# Tuning a minibinder against a plant leucine-rich repeat protein

The target is a plant protein from the Pentapetalae, annotated as containing the N-terminal domain of plant leucine-rich repeat proteins. The sequence used here may represent just one domain.

Target sequence: MGFSASLLLFPLLFFLLNPTWVHGNAELRALIDMKASLDPEGHHLRSWTINSNPCGGSFEGVACNEKGQVANISLQGKGLPGKLSPAIAELKHLTGLYLHYNSLNGEIPREVANLTKLSDLYLNVNHLSGEIPPEIGRMESLQGTMIQQLAQVSH

The binder is an 87-residue minibinder.

Starting sequence: MKVDTLVINLFFNGKERSILLNIYIKGEPGNLVNLKVKKGDDAEKAIKEIREIVRKRLLEKGYTDEDVEKYEEALKPLEEVLRLYSQ

This is the structural model for those sequences.
């Protein structure tokens, strides 16, 4: 009984709490920011709450990988009226983003191109406008992607 | 002053390593552009084709040279997407 089990428990507890809590906290903050942007009146994404784990099954449309990191967001056809937030880039493990068939407006954030693992990106059938971020052309991971953007031309 | 809505569709296909580019004016029949660009293609050649097609089809619809310049300006961010994609 020469070992101090209490000394080992403190470091182990720290790792169990901090890695998951840190990832969940940062991703949770990003999702709550995205909710405020995508659904500013709060009518569609009520299940996205600050006091819940995004990977716990309560976040509609959110799926996580085996490491408990947000990997897919599937919110197609939800009538979302808002905008896509730059906070999406904080979900660094995202592989799929499905926001097609909504009423989203505003610009596609340049930060989308920072999602180096993103393979599926569906933004078609919305009201997205402004400039397409050129950096999307560099995204080597894209496999299936549909983008529709509206540009106003005055003449 | 008139304002048109230009609809710009990009369809990435990772298996083909290509972008299908489809562009039209909302509410008007026909495409201004329907062109596939493969990764590794000469981006400047594709951009030249796009500008030629857009100009031709806009002039056929009764647009002026000045109008064409406005459309070409609106498409510049897309041209840069193609440059970066083809690299």
């Amino acid at each position: 009984m020469g070992f101090s089990a209490s000394l080992l428990l403190f470091p182990l507890l720290f790792f169990l709490l901090n890695p998951t809590w840190v990832h969940g906290n940062a991703e949770l903050r990003a999702l709550i920011d995205m909710k405020a942007s995508l659904d500013p009146e709060g009518h569609h994404l009520r299940s996205w709450t600050i006091n819940s784990n995004p990977c716990g099954g309560s976040f509609e449309g959110v799926a996580c990988n085996e490491k408990g990191q947000v990997a897919n967001i599937s919110l197609q056809g939800k009538g979302l009226p808002g905008k896509l937030s730059p906070a999406i880039a904080e979900l660094k493990h995202l592989t799929g983003l499905y926001l097609h068939y909504n009423s989203l407006n505003g610009e596609i954030p340049r930060e989308v191109a920072n999602l180096t693992k993103l393979s599926d990106l569906y933004l078609n059938v919305n009201h997205l406008s402004g400039e397409i971020p050129p950096e999307i052309g560099r995204m080597e991971s894209l496999q299936g992607t549909m983008i529709q953007q509206l540009a106003q031309v005055s003449h | 002053m008139k304002v048109d809505t230009l609809v710009i569709n990009l369809f990435f296909n990772g298996k083909e390593r290509s972008i299908l580019l489809n562009i039209y004016i909302k509410g008007e029949p026909g495409n201004l552009v329907n062109l596939k660009v493969k990764k590794g293609d000469d981006a400047e050649k594709a951009i030249k084709e796009i500008r030629e097609i857009v100009r031709k089809r806009l002039l056929e619809k009764g647009y002026t040279d000045e109008d064409v310049e406005k459309y070409e300006e609106a498409l510049k961010p897309l041209e840069e997407v193609l440059r970066l994609y083809s690299q």

The site lies at the target's C-terminal end: a short helix from P134 to R138, a strand from G144 to S154, and adjoining loops ending at H155. The binder's first strand pairs with that target strand through backbone hydrogen bonds, while its second helix runs from near H155 to the target's helix. Throughout, residues numbered up to 87 are the binder's, and those from 131 onward are the target's.

All structures and binding outcomes here are predictions, with no experimental measurements behind them. Each round applies its swaps to the current lead, initially the starting design.

## Round 1: I8L and G14H

I8, in the binder's first strand, makes a backbone hydrogen bond with Q149. G14, in the following loop, does the same with Q143. Evaluated together, the swaps are predicted to hurt binding, and the starting design stays.

L8 keeps its bond, but H14 merely rests against Q143, and L84 loses touch with R138. Glycine may allow a backbone shape that histidine finds awkward, or the strand may prefer beta-branched isoleucine.

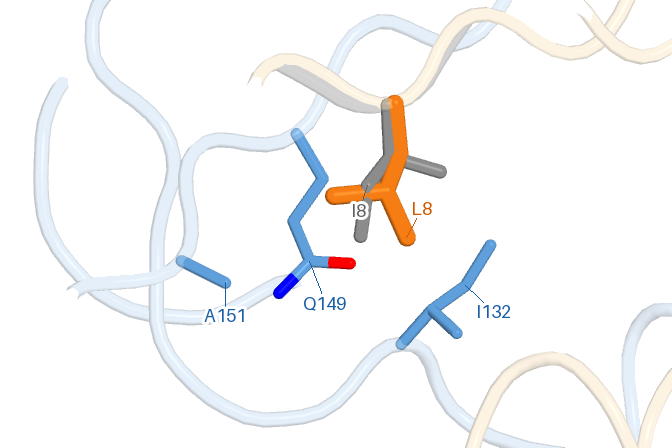
The I8L swap near target I132, Q149 and A151, with the old side chain gray, the new one orange and target residues blue. Dashes in these pictures mark polar contacts in a single prediction; the text follows the consensus of the predictions, so the two can differ.

## Round 2: L10R, K70A and L84F

Strand residue L10 pairs its backbone with I147. In the second helix, K70 grazes the target's last residues, and L84 lies against P134, G137 and R138. For this variant, predicted binding deteriorates sharply, so the swaps are dropped.

No reliable bound structure emerges, leaving no contacts to interpret. A charge near hydrophobic I147 or a bulky ring against the target helix could be responsible.

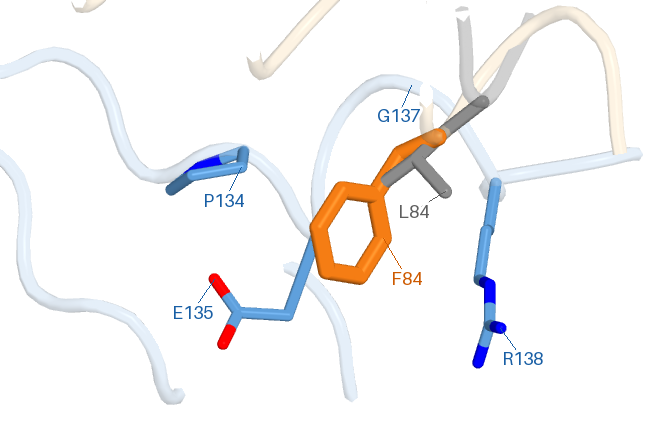
The L84F swap with target P134, E135, G137 and R138.

## Round 3: L10V, G14H and Y71V

L10 and G14 make backbone bonds with I147 and Q143, while Y71, in the second helix, leans on V153. Honestly, this mutant looks like a big step backward in the prediction, and it is set aside.

All three positions keep those contacts, and H14 adds a hydrogen bond to the L142 backbone. However, the binder's N-terminus loosens, losing the K2 backbone bond to H155 and contacts with Q152 and S154. A smaller residue at 71 may support that end less well.

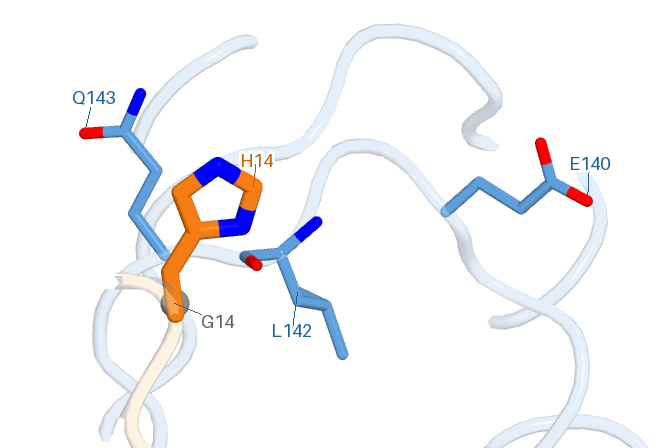
The G14H swap with target E140, L142 and Q143.

## Round 4: D4E and Y85T

Strand residue D4 pairs its backbone with V153 and hydrogen-bonds to H155. Y85, late in the second helix, covers G137. In this variant, the modelled interaction is weakened, and the current lead stands.

E4 still touches H155 but loses the hydrogen bond, perhaps because its longer side chain misplaces the carboxylate. T85 hardly reaches G137, and V81 loses I132. Either swap could account for the decline.

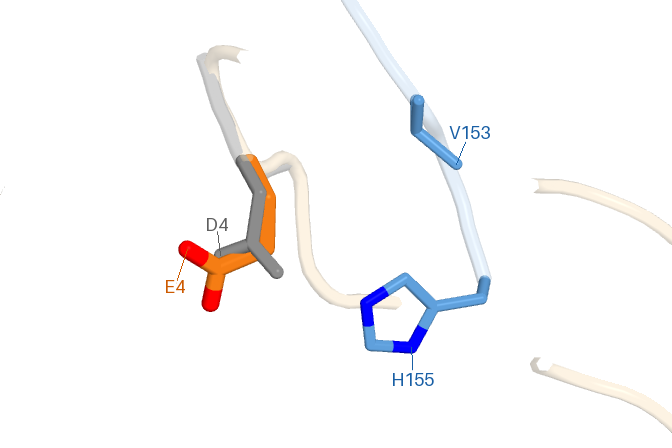
The D4E swap with target V153 and H155.

## Round 5: Y71F

Y71 rests on V153, and this swap removes only its hydroxyl. The model predicts improved binding, and Y71F becomes the current lead.

F71 touches both V153 and H155, and K70 now meets H155 too, although L6 loses side-chain contact with A151. The less polar ring may settle more comfortably against the end of the target strand.

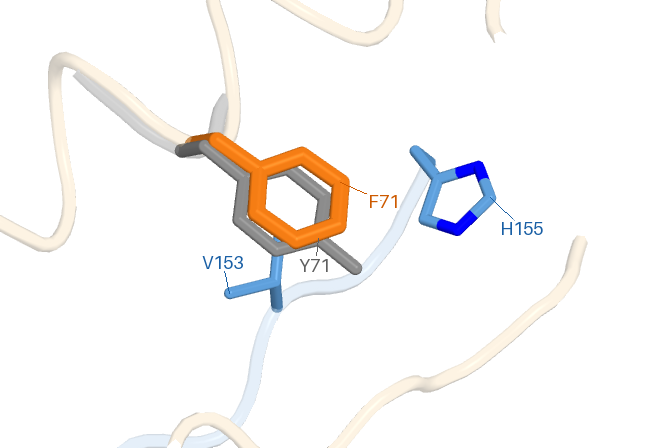
The Y71F swap with target V153 and H155.

## Round 6: L10K and F71M

L10 pairs with I147, and F71 spans V153 and H155. When these swaps are applied, binding is expected to weaken greatly, so neither is kept.

K10 keeps the backbone bond and lies against I132 and I147, bringing a charge into hydrophobic surroundings. M71 touches only V153, and K2 lets go of H155. As in round 3, losing the ring at 71 accompanies a looser N-terminus, but both rounds also change L10.

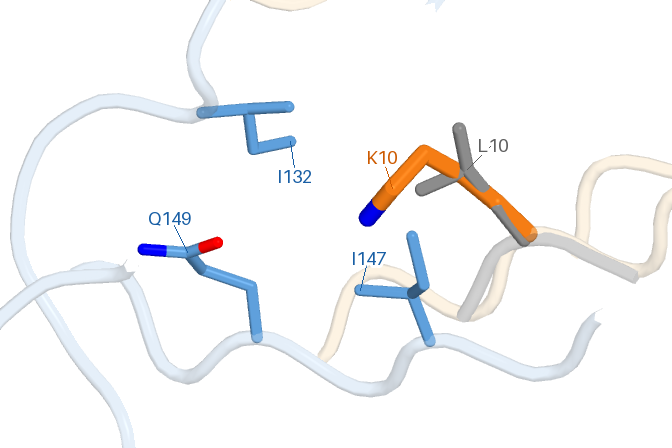
The L10K swap with target I132, I147 and Q149.

## Round 7: N9H, F12Y and V81R

On the strand, N9 hydrogen-bonds to Q148, and F12 nestles against I136, L142 and T145. Helix residue V81 contacts I132 and P134. Taken together, the swaps are predicted to hurt binding badly, and they are discarded.

The model cannot place this binder with confidence. Both Y12 and R81 add polar groups at largely hydrophobic spots, a plausible but unconfirmed cause.

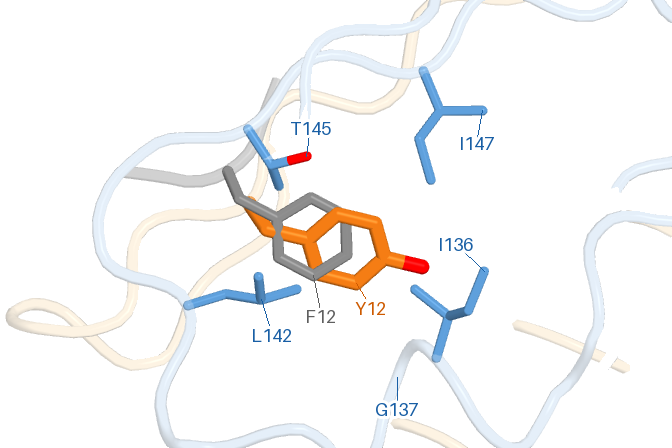
The F12Y swap with target I136, G137, L142, T145 and I147.

## Round 8: F12M and L84N

F12 touches I136, L142 and T145, while L84 lies along P134, G137 and R138. For this variant, predicted binding improves, and both swaps join F71 in the current lead.

M12 gives up I136 but retains L142 and T145, including the backbone bond. N84 stays against G137 and R138 and gains a hydrogen bond to the P134 backbone. An amide may suit this exposed helix backbone, and flexible methionine may fit more easily, but their contributions cannot be separated.

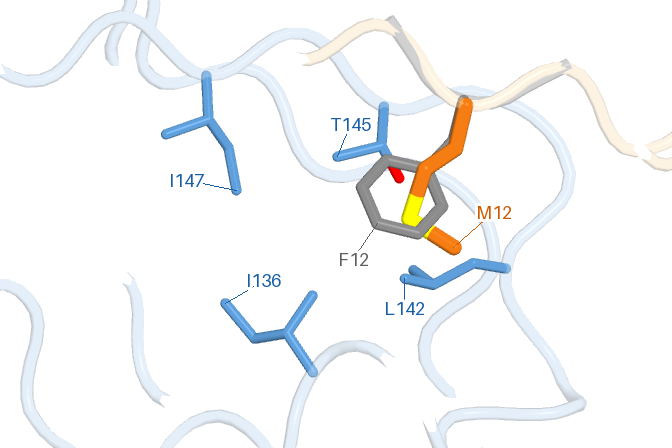
The F12M swap with target I136, L142, T145 and I147.

## Round 9: N9S and K70R

N9 both touches and hydrogen-bonds to Q148, and K70 rests against H155. This mutant looks like a step backward in predicted binding, and the current lead holds.

S9 keeps the hydrogen bond but loses the broader contact with Q148. R70 keeps H155 and adds a bond to the S154 backbone. That extra bond may not repay the loss from a shorter side chain at 9.

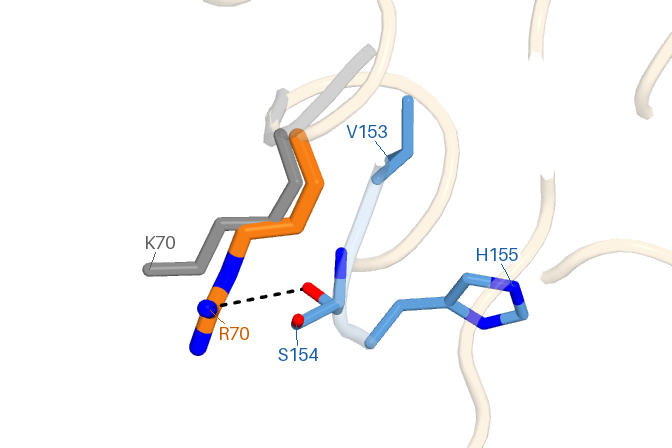
The K70R swap with target V153, S154 and H155.

## Round 10: V3T and N84I

V3, early in the strand, contacts Q152 and S154. N84 bonds to the P134 backbone. In this variant, the computed interaction is weakened, so the pair is not retained.

T3 gains a hydrogen bond to S154. I84 still touches the target helix, but its side chain cannot hydrogen-bond, and V81 loses I132. The contacts suggest that position 84 is the likelier cause.

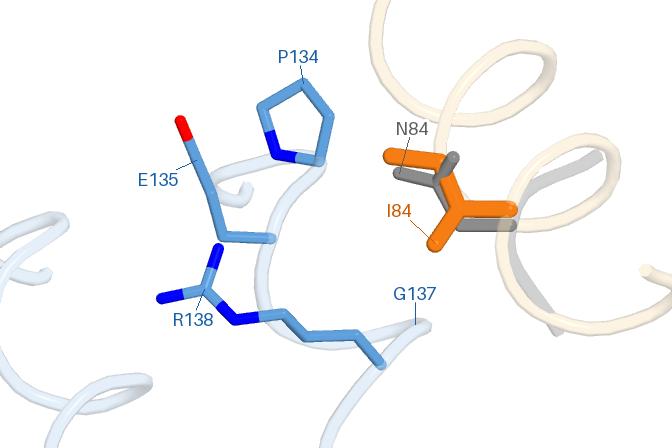
The N84I swap with target P134, E135, G137 and R138.

## Round 11: G14Y, Y63N and E80A

G14 bonds to the Q143 backbone, loop residue Y63 lies against H155, and helix residue E80 touches P134. The model predicts severely impaired binding, and the current lead is unchanged.

Y14 adds contacts with E140 and L142, and A80 still meets P134. N63, however, scarcely reaches H155, and the N-terminus rearranges, with V3 replacing K2 as the backbone partner of H155. The Y63 ring may help hold that histidine in place.

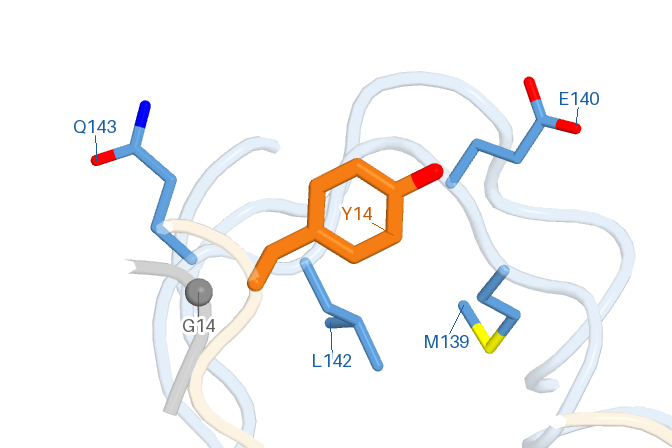
The G14Y swap with target M139, E140, L142 and Q143.

## Round 12: L10M and A74G

In the current lead, L10 touches I132 as well as pairing with I147. Helix residue A74 just brushes V153. With these swaps applied, binding is expected to weaken greatly, and both are dropped.

M10 keeps the backbone bond but loses I132, G74 makes no consistent contact, and T5 loses some contact with Q152. These modest changes hardly explain so large a decline. Glycine may also destabilize the binder's helix.

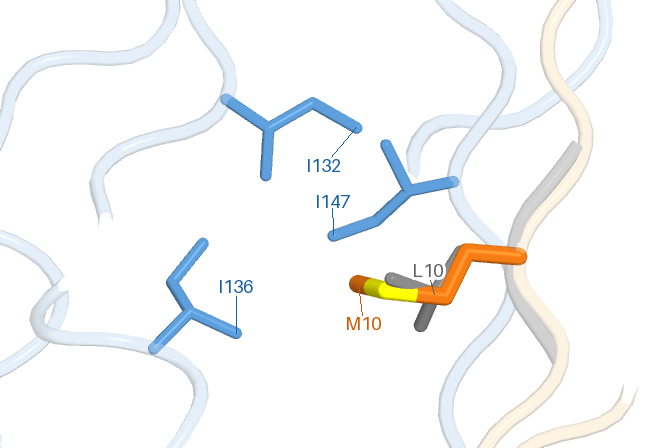
The L10M swap with target I132, I136 and I147.

## Round 13: F71Y

F71 contacts V153 and H155, and this swap restores the original hydroxyl. The prediction is that it neither helps nor hurts binding appreciably, so F71 stays.

Y71 keeps V153 but loses H155, and T5 loses some contact with Q152. This tempers round 5: phenylalanine's advantage may be small or depend on the rest of the sequence. Either ring seems acceptable here.

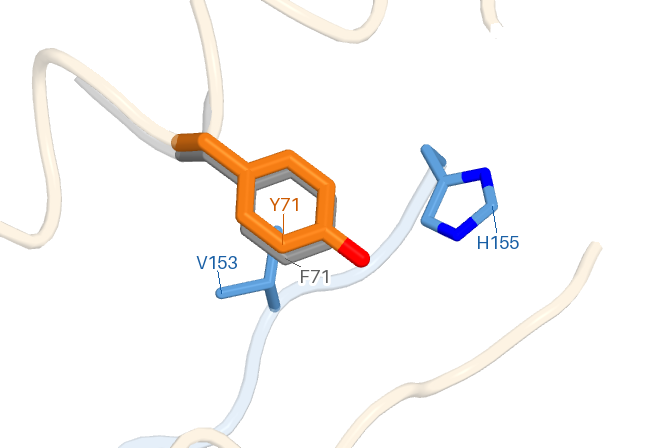
The F71Y swap with target V153 and H155.

## Round 14: V3T, F11Y and G40S

V3 touches Q152 and S154, strand residue F11 lies on M146, and loop residue G40 has no lasting target contact. For this variant, predicted binding improves, and all three swaps enter the current lead.

T3 keeps Q152 and hydrogen-bonds to S154, Y11 stays on M146, and S40 remains off the interface. Threonine offers valine's branched shape plus a hydroxyl, which plausibly suits these polar neighbors. It made the same bond in round 10, where predicted binding fell, so it cannot take sole credit.

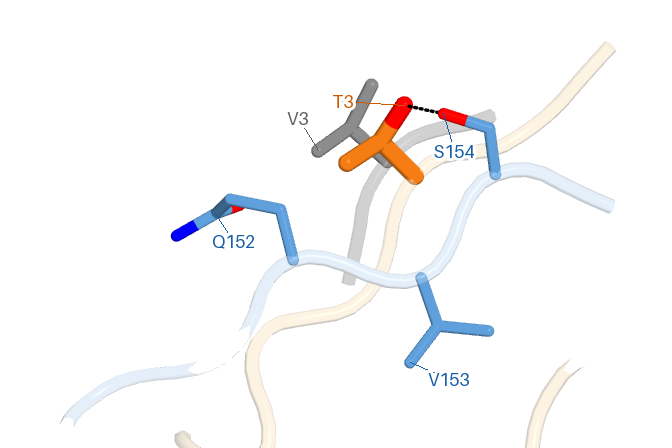
The V3T swap with target Q152, V153 and S154.

## Round 15: L6Y, M12F and P77N

Strand residue L6 pairs with A151 and touches V153. M12 meets L142 and T145, and helix residue P77 rests against E131. This mutant looks like a major step backward in predicted binding and is set aside.

Y6 adds side-chain contact with A151, F12 regains I136, and N77 hydrogen-bonds to E131. These gains do not explain the outcome. Tyrosine may crowd the interface, or replacing proline may reshape the helix.

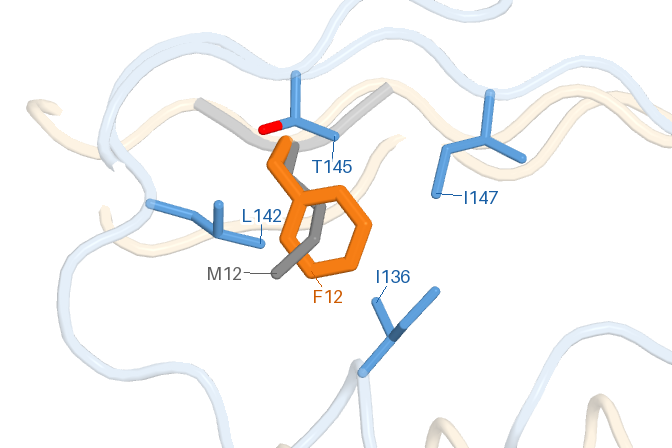
The M12F swap with target I136, L142, T145 and I147.

## Round 16: D67N and F71A

In the second helix, D67 hydrogen-bonds to H155, while F71 covers V153 and H155. In this variant, the modelled interaction is greatly weakened, and the current lead stands.

N67 shifts to S154, and A71 barely reaches V153. The T3 bond to S154 disappears, as do the contacts of K70 with H155 and V81 with I132. Removing both carboxylate and ring probably undermines the hold on the target's terminus.

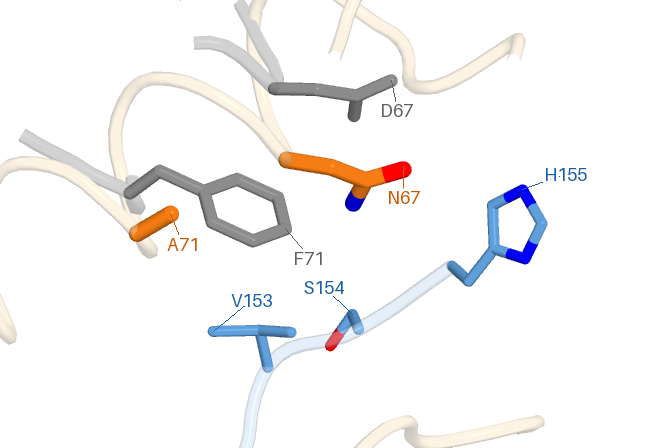
The D67N and F71A swaps with target V153, S154 and H155.

## The resulting design

The best design comes from round 14 and carries V3T, F11Y, F12M, G40S, Y71F and L84N. It is predicted to bind far better than the start, with a confidently modelled interface in which N84 also hydrogen-bonds to R138.

Final sequence: MKTDTLVINLYMNGKERSILLNIYIKGEPGNLVNLKVKKSDDAEKAIKEIREIVRKRLLEKGYTDEDVEKFEEALKPLEEVLRNYSQ

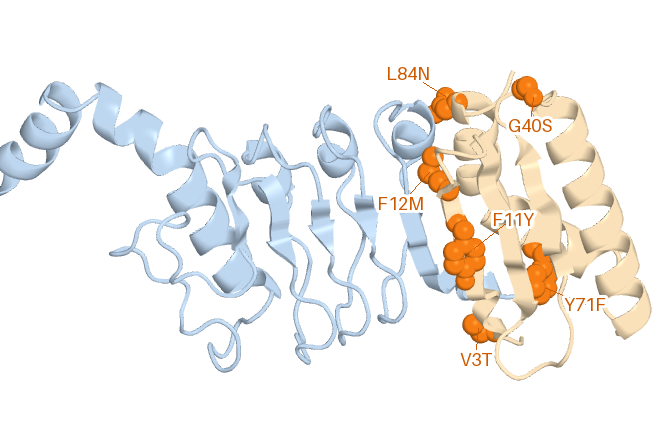
The final complex, with the target pale blue, the binder pale orange and side chains that differ from the start as orange spheres.

## What this target wants from a binder

The predictions favor continuous strand pairing, with binder positions 2, 4, 6, 8, 10, 12 and 14 bonding to the target backbone from H155 back to Q143. Because most swaps came in groups, individual side-chain preferences remain inferences.

Toward the target helix, the favored pattern is hydrophobic: L10 and V81 against I132, and M12 against L142. Polar partners suit the edges, with T3 at S154, N9 at Q148 and N84 at P134 and R138, alongside the untested salt bridge from K39 to E140. At the target's terminus, the predictions favor an aromatic ring at 71 over V153, with D4, Y63 and D67 surrounding H155.

They argue against replacing L10, enlarging G14, removing the ring at 63 or 71, and putting charge into the hydrophobic patch, since every variant with such a change fared worse. Extra contacts alone are a poor guide, especially when they come with a looser hold on H155.